# Design review: a nanobody against a DUF1905 protein

The starting design is a 124-residue nanobody (VHH) set against a DUF1905 domain-containing protein from Actinomycetota.

Target sequence: MVTKFKGVMIEWRGPSPFYFVPIPEGPSKKIKAMAAQLSYGWGVIPVLGKIGKTDFSTALIPKDGLYYLPIKNAVRFAEKLEVGSEVSVSISVGS

Starting binder: QVQLVESGGGLVQPGGSLRLSCAASGFTIDDYVMAWFRQAPGKEREGVSWLLSFLNTTTYVDSVKDRFTISRHNANNTVYLQMNMLKPEDTAIYYCAAISNDNLGRRGGDFDYWGQGTQVTVSS

A model of the two together, with the target as the first chain:
């Protein structure tokens, strides 16, 4: 299953910064409907993602009724992503 | 060297409580997803709970929801699993594990670091 969406990249400020794109409610609801078949048994969902020309792998993290897509530093630097910018994302779930 | 050391396991009666500890060295727990797994006799290892400090978020497998609480104490670089209302089906070896944000979503599902495990036995 391939899902495409746009979201605004945010930063989590702990001792080290981490970056995420919240997945909009519509796509999050579709992913949640599939979650029982896709989860590794503890709520995160492994995905393959693409932003621009950069492919990556990660896992979706459930929070407050949405899924959050972690943005690795390699992806952020390769695609020159900035906090507050809208990001177009394609993810493959269940492959 | 990275090390995860679990403690706090033991024998407990149904309805009882235990608190597991996972002391981490060689890395700061704030930079990792910290998780508890368990493996019951004759079963595959399963995830129990995880903590994403960078989203201040916790998640639990449904069978332990409302009974188990994962937490952390950053000054001691330690993660805890408070287990309440224990049932015989919670009997397992409990493992602490850590994975960096960069390694999330690997096919194969392996965490970067694992403790040796601590036995929890719930029986009357």
């Amino acid at each position: 299953m391939v899902t495409k969406f746009k979201g605004v990249m945010i930063e989590w400020r702990g001792p080290s910064p981490f970056y995420f794109v919240p997945i909009p409610e519509g796509p999050s609801k579709k992913i949640k409907a599939m979650a029982a078949q896709l989860s590794y048994g503890w709520g995160v969902i492994p995905v393959l993602g693409k932003i621009g020309k950069t492919d990556f792998s990660t896992a979706l993290i459930p929070k407050d009724g949405l899924y959050y897509l972690p943005i690795k530093n390699a992806v952020r630097f390769a695609e020159k992503l900035e906090v507050g910018s809208e990001v177009s994302v394609s993810i493959s779930v269940g492959s | 060297q990275v090390q995860l050391v679990e403690s706090g396991g033991g024998l407990v009666q149904p309805g009882g409580s235990l608190r597991l500890s996972c002391a981490a060295s060689g890395f700061t727990i704030d930079d990792y997803v910290m998780a508890w797994f368990r493996q019951a006799p004759g079963k595959e290892r399963e995830g129990v709970s995880w903590l994403l400090s960078f989203l201040n978020t916790t998640t639990y497998v449904d069978s332990v929801k409302d009974r188990f609480t994962i937490s952390r104490h950053n000054a001691n670089n330690t993660v805890y699993l408070q287990m309440n209302m224990l049932k015989p089906e919670d009997t397992a070896i409990y493992y602490c594990a850590a994975i960096s944000n960069d390694n999330l979503g690997r096919r194969g599902g392996d965490f970067d670091y694992w403790g040796q495990g601590t036995q929890v036995t719930v029986s009357s």

Numbering is sequential along each chain, with no antibody scheme applied. All structures and binding changes here are computed predictions, not measurements.

CDR2 makes most of the starting contacts, largely with hydrophobic side chains. Binder F54 and L55 lie against a target surface formed by W12, F18, F20, I61, K63 and Y68, while binder W50 and L52 cover target W42, V44, I61 and P62. From CDR3, N101 and F111 touch target F18 and W42 respectively, and the backbone of D102 hydrogen-bonds to target K72. In CDR1, D30 meets target P15.

Each trial changes one binder residue in the baseline, the best design up to that point.

## 1. L55→M

Binder L55, in CDR2, touches target F20, I61, K63 and Y68, and its backbone hydrogen-bonds to K63. Here L55→M keeps predicted binding steady, and the baseline stands. Methionine loses I61 but retains the rest, probably because it is close to leucine in size and hydrophobicity.

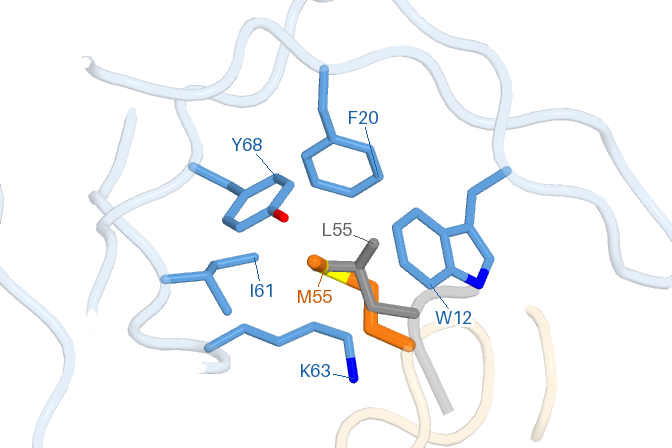
L55→M with target W12, F20, I61, K63 and Y68, showing the old side chain in gray, the new one in orange and the target in blue. Only one of the repeated predictions is pictured each time, with dashes for its possible hydrogen bonds; some don't hold up in repeat predictions, and the text doesn't count them.

## 2. L52→F

Binder L52, also in CDR2, rests against target I61. Predicted affinity improves with L52→F, which enters the baseline. The ring keeps I61 and reaches target V44. Nearby, binder T59 gains target G43 and binder W50 loses target P62. The larger side chain likely covers more of the hydrophobic surface between the valine and isoleucine.

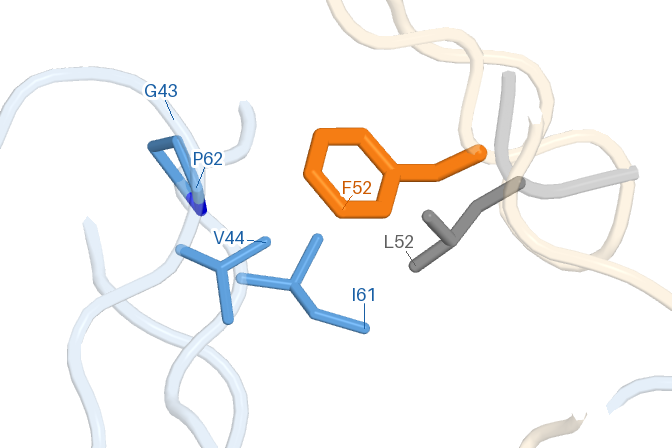
L52→F with target G43, V44, I61 and P62.

## 3. D31→E

Binder D31, in CDR1, touches target P15 and F18 and hydrogen-bonds to target S16. The D31→E variant is predicted to bind about as strongly as the baseline and is not kept. Glutamate preserves the charge and the S16 bond but leaves P15 and F18, suggesting that those contacts contribute little here.

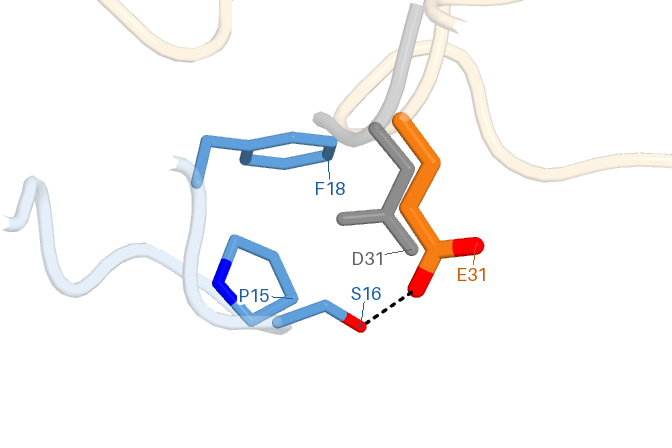
D31→E with target P15, S16 and F18.

## 4. F54→M

Binder F54, in CDR2, lies against target F18, F20 and I61, with a backbone hydrogen bond to target W12. In the modelled complex, F54→M greatly enhances affinity and is carried forward.

Methionine touches the same F18, F20 and I61. Binder T57 gains target K63, while the W12 bond and the bond from binder D31 to target S16 disappear. These contacts alone do not explain so large a gain. A flexible, nonpolar chain may fit among the target's rings better than another rigid ring does.

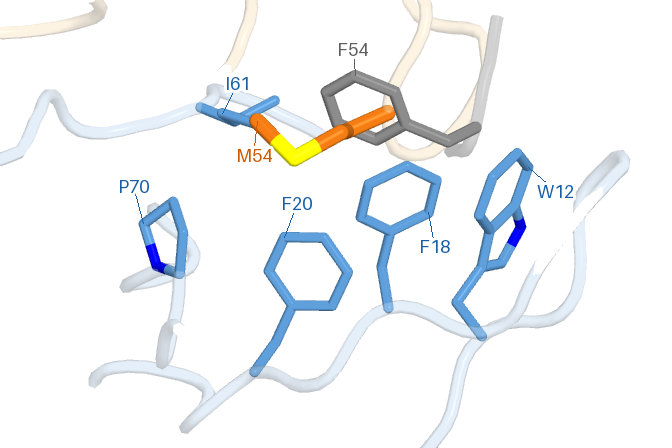
F54→M with target W12, F18, F20, I61 and P70.

## 5. T57→I

Binder T57, in CDR2, hydrogen-bonds to the backbone of target P62 and touches target K63. Here T57→I sharply lowers predicted binding and is dropped. Isoleucine still meets K63 but has no hydroxyl to bond with P62. Binder F52 also loses target P62, and binder L55 loses target I61. A small polar anchor at 57 may help seat the surrounding loop.

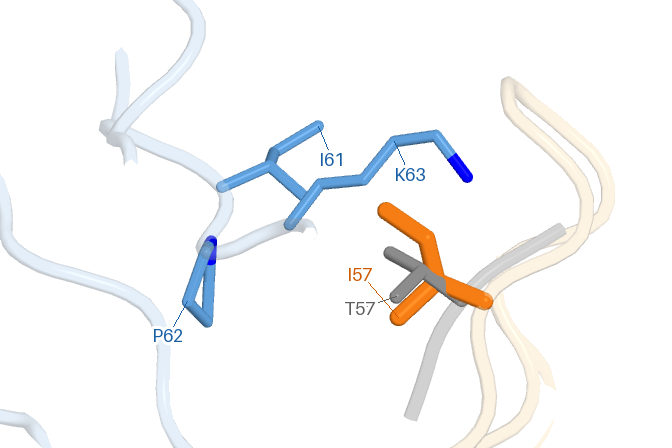
T57→I with target I61, P62 and K63.

## 6. G105→R

Binder G105, in CDR3, only grazes target S57, T58 and A59. Predicted affinity is compromised by G105→R, so glycine stays. Arginine lies against target S57 and T58 but brings a positive charge near target K72, and binder L104 loses target A59. Binder W50 gains a hydrogen bond to the backbone of target W42. Repulsion may contribute to the decline, as may replacing a compact, flexible glycine with a long side chain.

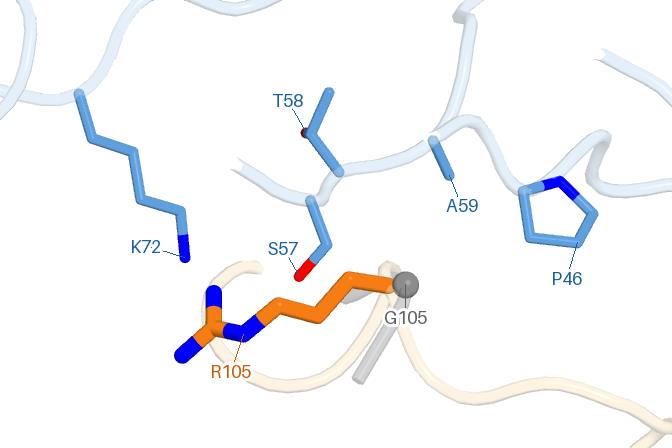
G105→R with target P46, S57, T58, A59 and K72.

## 7. L104→H

Binder L104, in CDR3, touches target A59. The L104→H variant is predicted to bind more strongly and becomes the baseline.

Histidine contacts target V44, A59 and I61. Its side chain hydrogen-bonds to the A59 backbone, and its own backbone bonds to target K72. In CDR2, M54 gains target W12, while L55 loses side-chain contact with target K63. Histidine probably suits this strand because it offers both a flat face for nonpolar neighbours and ring nitrogens for an exposed backbone group.

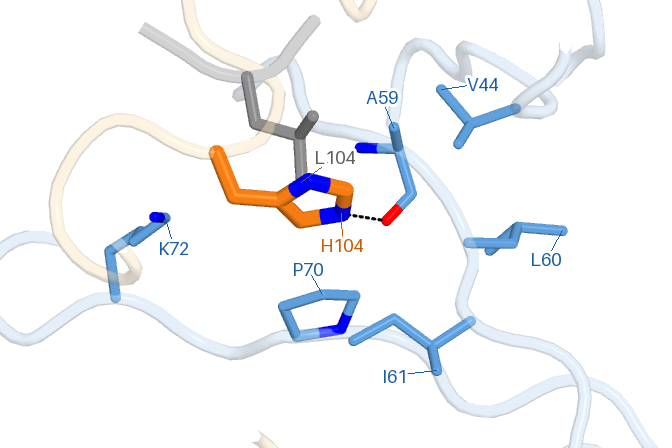
L104→H with target V44, A59, L60, I61, P70 and K72.

## 8. L55→F

Binder L55 now touches target W12, F20, I61 and Y68, and still has its backbone bond to target K63. In the modelled complex, L55→F greatly reduces affinity and is set aside.

The ring reaches all those residues, but the binder shifts and the K63 bond is lost. Binder T57 loses its hold on target P62 and K63, and binder M54 leaves target I61. New CDR1 contacts with target P15, S16 and F18 do not compensate. The ring seems to displace CDR2 in a way that leucine and methionine do not.

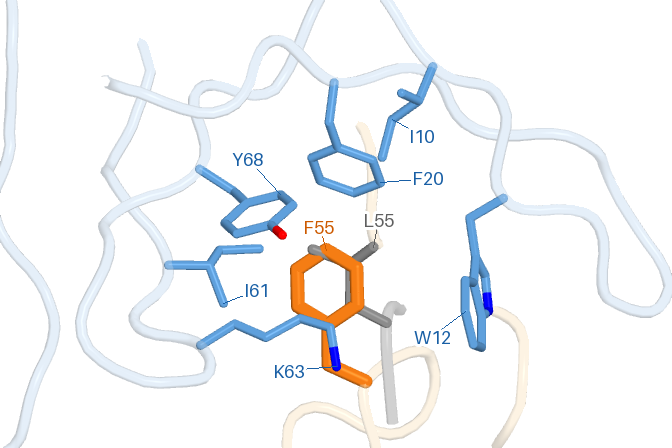
L55→F with target I10, W12, F20, I61, K63 and Y68.

## 9. R106→H

Binder R106, in CDR3, has no persistent contact with the target. Here R106→H lowers predicted binding, and arginine stays. Histidine makes no lasting contact either. CDR1 gains contacts at target P15 and S16, while binder F52 and T59 lose target P62 and binder L55 loses target W12. No direct contact explains the decline, which may reflect a change in loop shape.

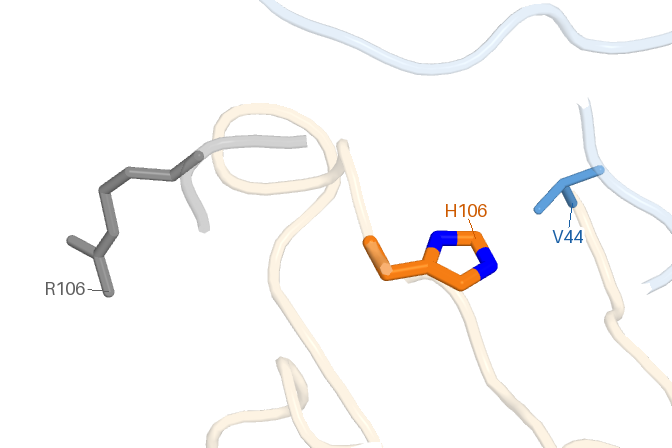
R106→H near target V44, with the old binder superimposed on the new pose.

## 10. L55→W

Binder L55 sits among target W12, F20, I61 and Y68, its backbone bonded to target K63. Predicted affinity is severely compromised by L55→W, and leucine is retained. Tryptophan touches F20, I61, K63 and Y68, but the binder moves, losing the K63 bond and binder T57's bond to target P62. Binder M54 also leaves target F18. The resemblance to L55→F suggests that this position has too little room for an aromatic ring.

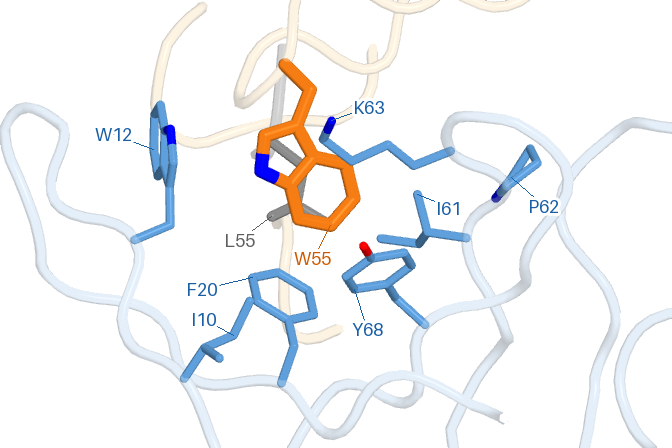
L55→W with target I10, W12, F20, I61, P62, K63 and Y68.

## 11. M54→Q

Binder M54 contacts target W12, F18, F20 and I61. The M54→Q variant is predicted to bind far less strongly than the baseline and is discarded. Glutamine keeps F18 and F20, and its backbone bonds to W12, but it loses I61. The binder shifts, with its W50 and H104 leaving target V44 and its N101 leaving target F18. Glutamine is about as long as methionine, so the likely cost is placing a polar amide in a hydrophobic site.

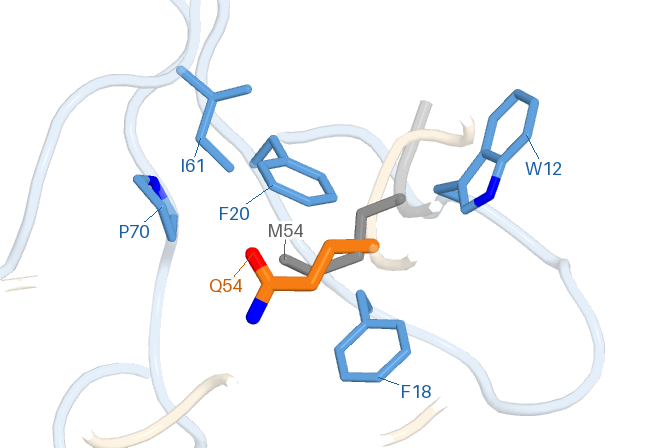
M54→Q with target W12, F18, F20, I61 and P70.

## 12. M54→S

The baseline again has binder M54 against target W12, F18, F20 and I61. In the model, M54→S greatly reduces affinity and is not adopted. The variant cannot be placed reliably on the target, so its contacts are unknown. Serine is presumably too short and polar to fill the space that methionine occupies.

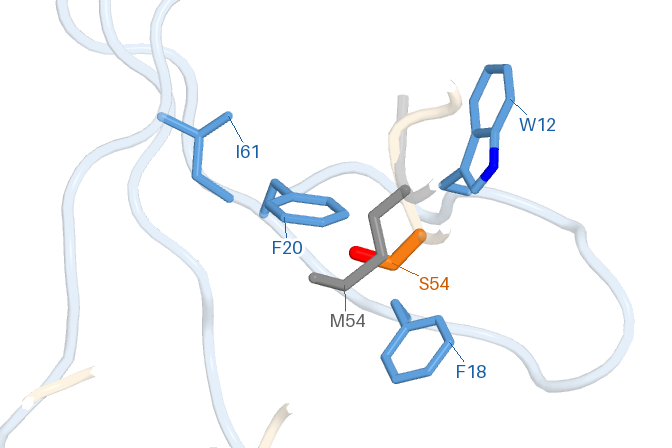
M54→S with target W12, F18, F20 and I61.

## 13. M54→W

Binder M54 spans the aromatic cluster of target W12, F18 and F20, along with I61. Here M54→W sharply lowers predicted binding, and methionine stays. The model again finds no dependable placement. Together with phenylalanine's weaker showing, this suggests that hydrophobicity is not enough and that a bulky, rigid side chain fits poorly.

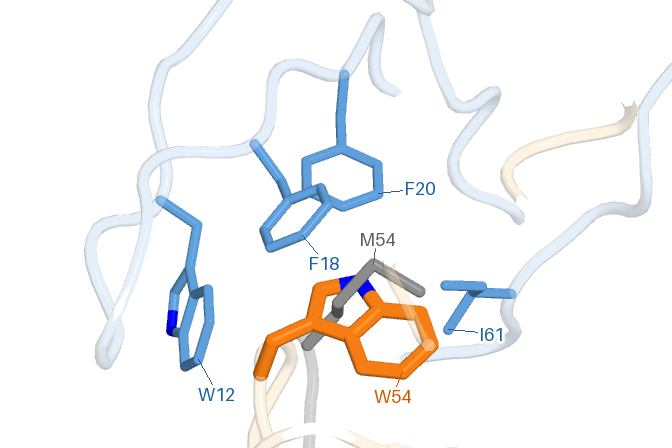
M54→W with target W12, F18, F20 and I61, the variant overlaid on the baseline's pose.

## 14. G105→R

With H104 now beside it, binder G105 brushes target T58 and A59. Predicted affinity is compromised by G105→R on this baseline too, and it is dropped. The binder shifts, leaving arginine only skimming target P46. Binder W50, M54 and N101 lose target V44, W12 and F18 respectively, though contacts form elsewhere. Arginine is not seen near target K72 this time, so bulk or lost glycine flexibility explains both trials better than repulsion alone.

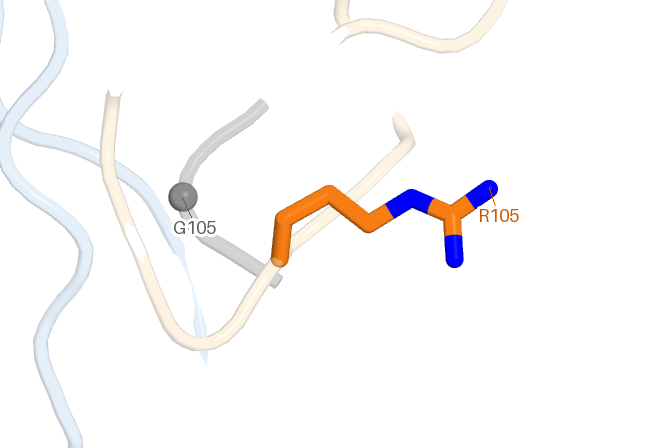
G105→R, with the old binder superimposed on the new pose and no target residue near enough to draw.

## 15. G109→K

Binder G109, in CDR3, makes only glancing contact with target V44. The G109→K variant is predicted to bind about as strongly as the baseline, which stays unchanged. Lysine just brushes target W42, while binder H104 loses target V44 and binder D30 gains target P15. This position probably lies far enough toward the rim to accommodate a long, charged chain.

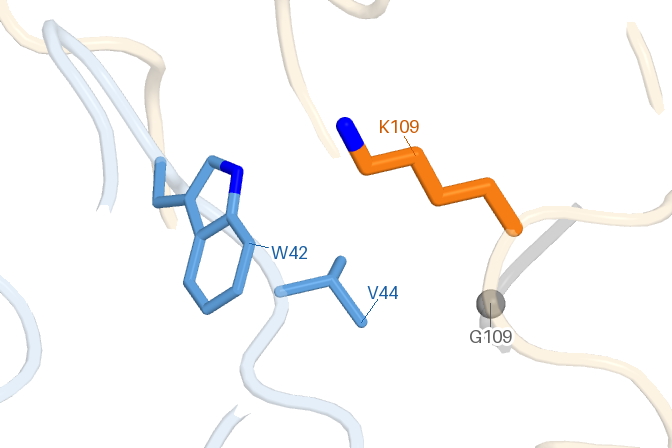
G109→K with target W42 and V44.

## 16. T57→E

Binder T57 bonds to the backbone of target P62 and rests against target K63. In the model, T57→E greatly reduces affinity and is left out. No reliable bound arrangement emerges. Although glutamate could in principle pair with the lysine, it is longer than threonine and cannot donate a hydrogen bond to a backbone carbonyl, which may be the more important role here.

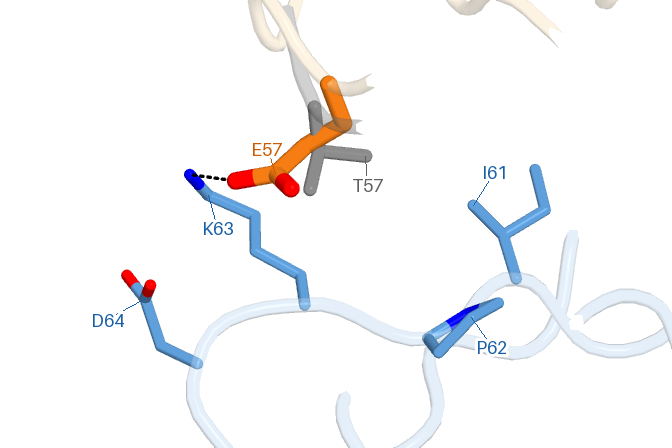
T57→E with target I61, P62, K63 and D64.

## 17. D31→F

Binder D31 now touches only target P15. Here D31→F lowers predicted binding, and aspartate is kept. The ring also touches only P15, while binder W50, M54 and N101 lose target V44, W12 and F18 respectively. Since glutamate was tolerated, this edge position may prefer a polar or acidic residue, though the local contacts do not settle the cause.

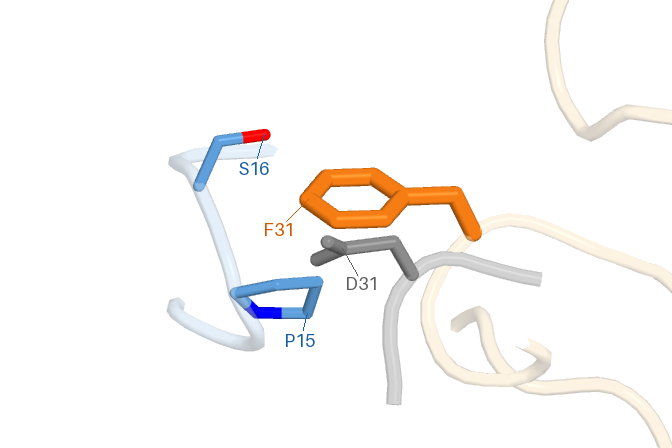
D31→F with target P15 and S16.

## 18. T57→Y

Binder T57 holds the target through its P62 backbone bond and K63 contact. Predicted affinity is severely compromised by T57→Y, so threonine remains. Tyrosine leans against P62 without the bond and leaves K63. The binder shifts, its W50 losing target G43 and V44 and its F52 losing P62. Tyrosine has a hydroxyl, but probably carries it too far out to do threonine's job.

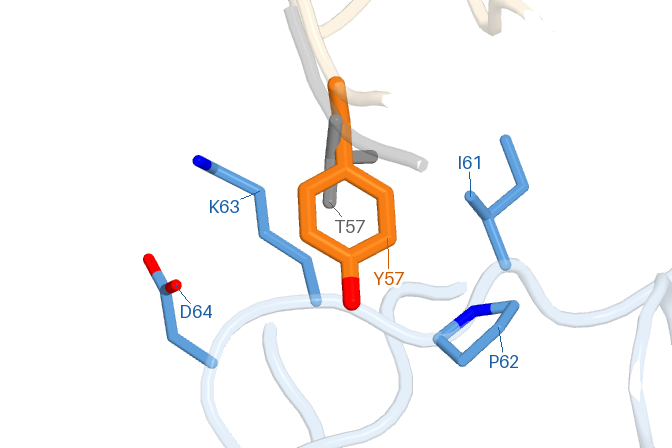
T57→Y with target I61, P62, K63 and D64.

## The resulting design and what the target favors

The best design comes from trial 7 and carries L52→F/F54→M/L104→H. It is predicted to bind far better than the start, with a confidently modelled interface.

Final binder: QVQLVESGGGLVQPGGSLRLSCAASGFTIDDYVMAWFRQAPGKEREGVSWLFSMLNTTTYVDSVKDRFTISRHNANNTVYLQMNMLKPEDTAIYYCAAISNDNHGRRGGDFDYWGQGTQVTVSS

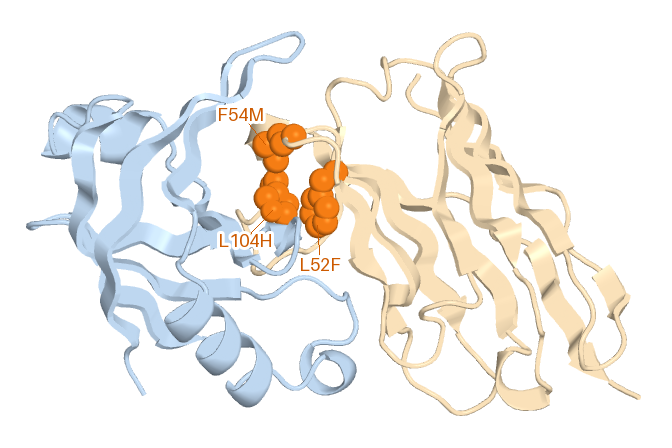
The whole final complex, with the target in pale blue, the binder in pale orange and the side chains that differ from the start as orange spheres.

The predictions favor a closely fitted CDR2 across the target's hydrophobic face. Binder position 54 wants a flexible, nonpolar methionine against target W12, F18, F20 and I61, and position 55 wants leucine or a similar chain that preserves the backbone bond to target K63. Position 52 benefits from phenylalanine over target V44, I61 and P62, beside binder W50, which covers target W42, G43 and V44 and remains untested.

Polar groups are favored where they can reach the target's backbone: binder T57 at target P62 and binder H104 at target A59. The backbones of binder D102 and H104 also engage target K72. At the rim, binder position 31 tolerates either acidic residue and position 109 tolerates lysine, with no predicted gain.

The predictions argue against aromatic rings at binder positions 54 and 55, polar residues at 54, phenylalanine at 31, arginine at 105 and larger replacements for T57. They also favor keeping binder R106, even though it makes no lasting contact with the target.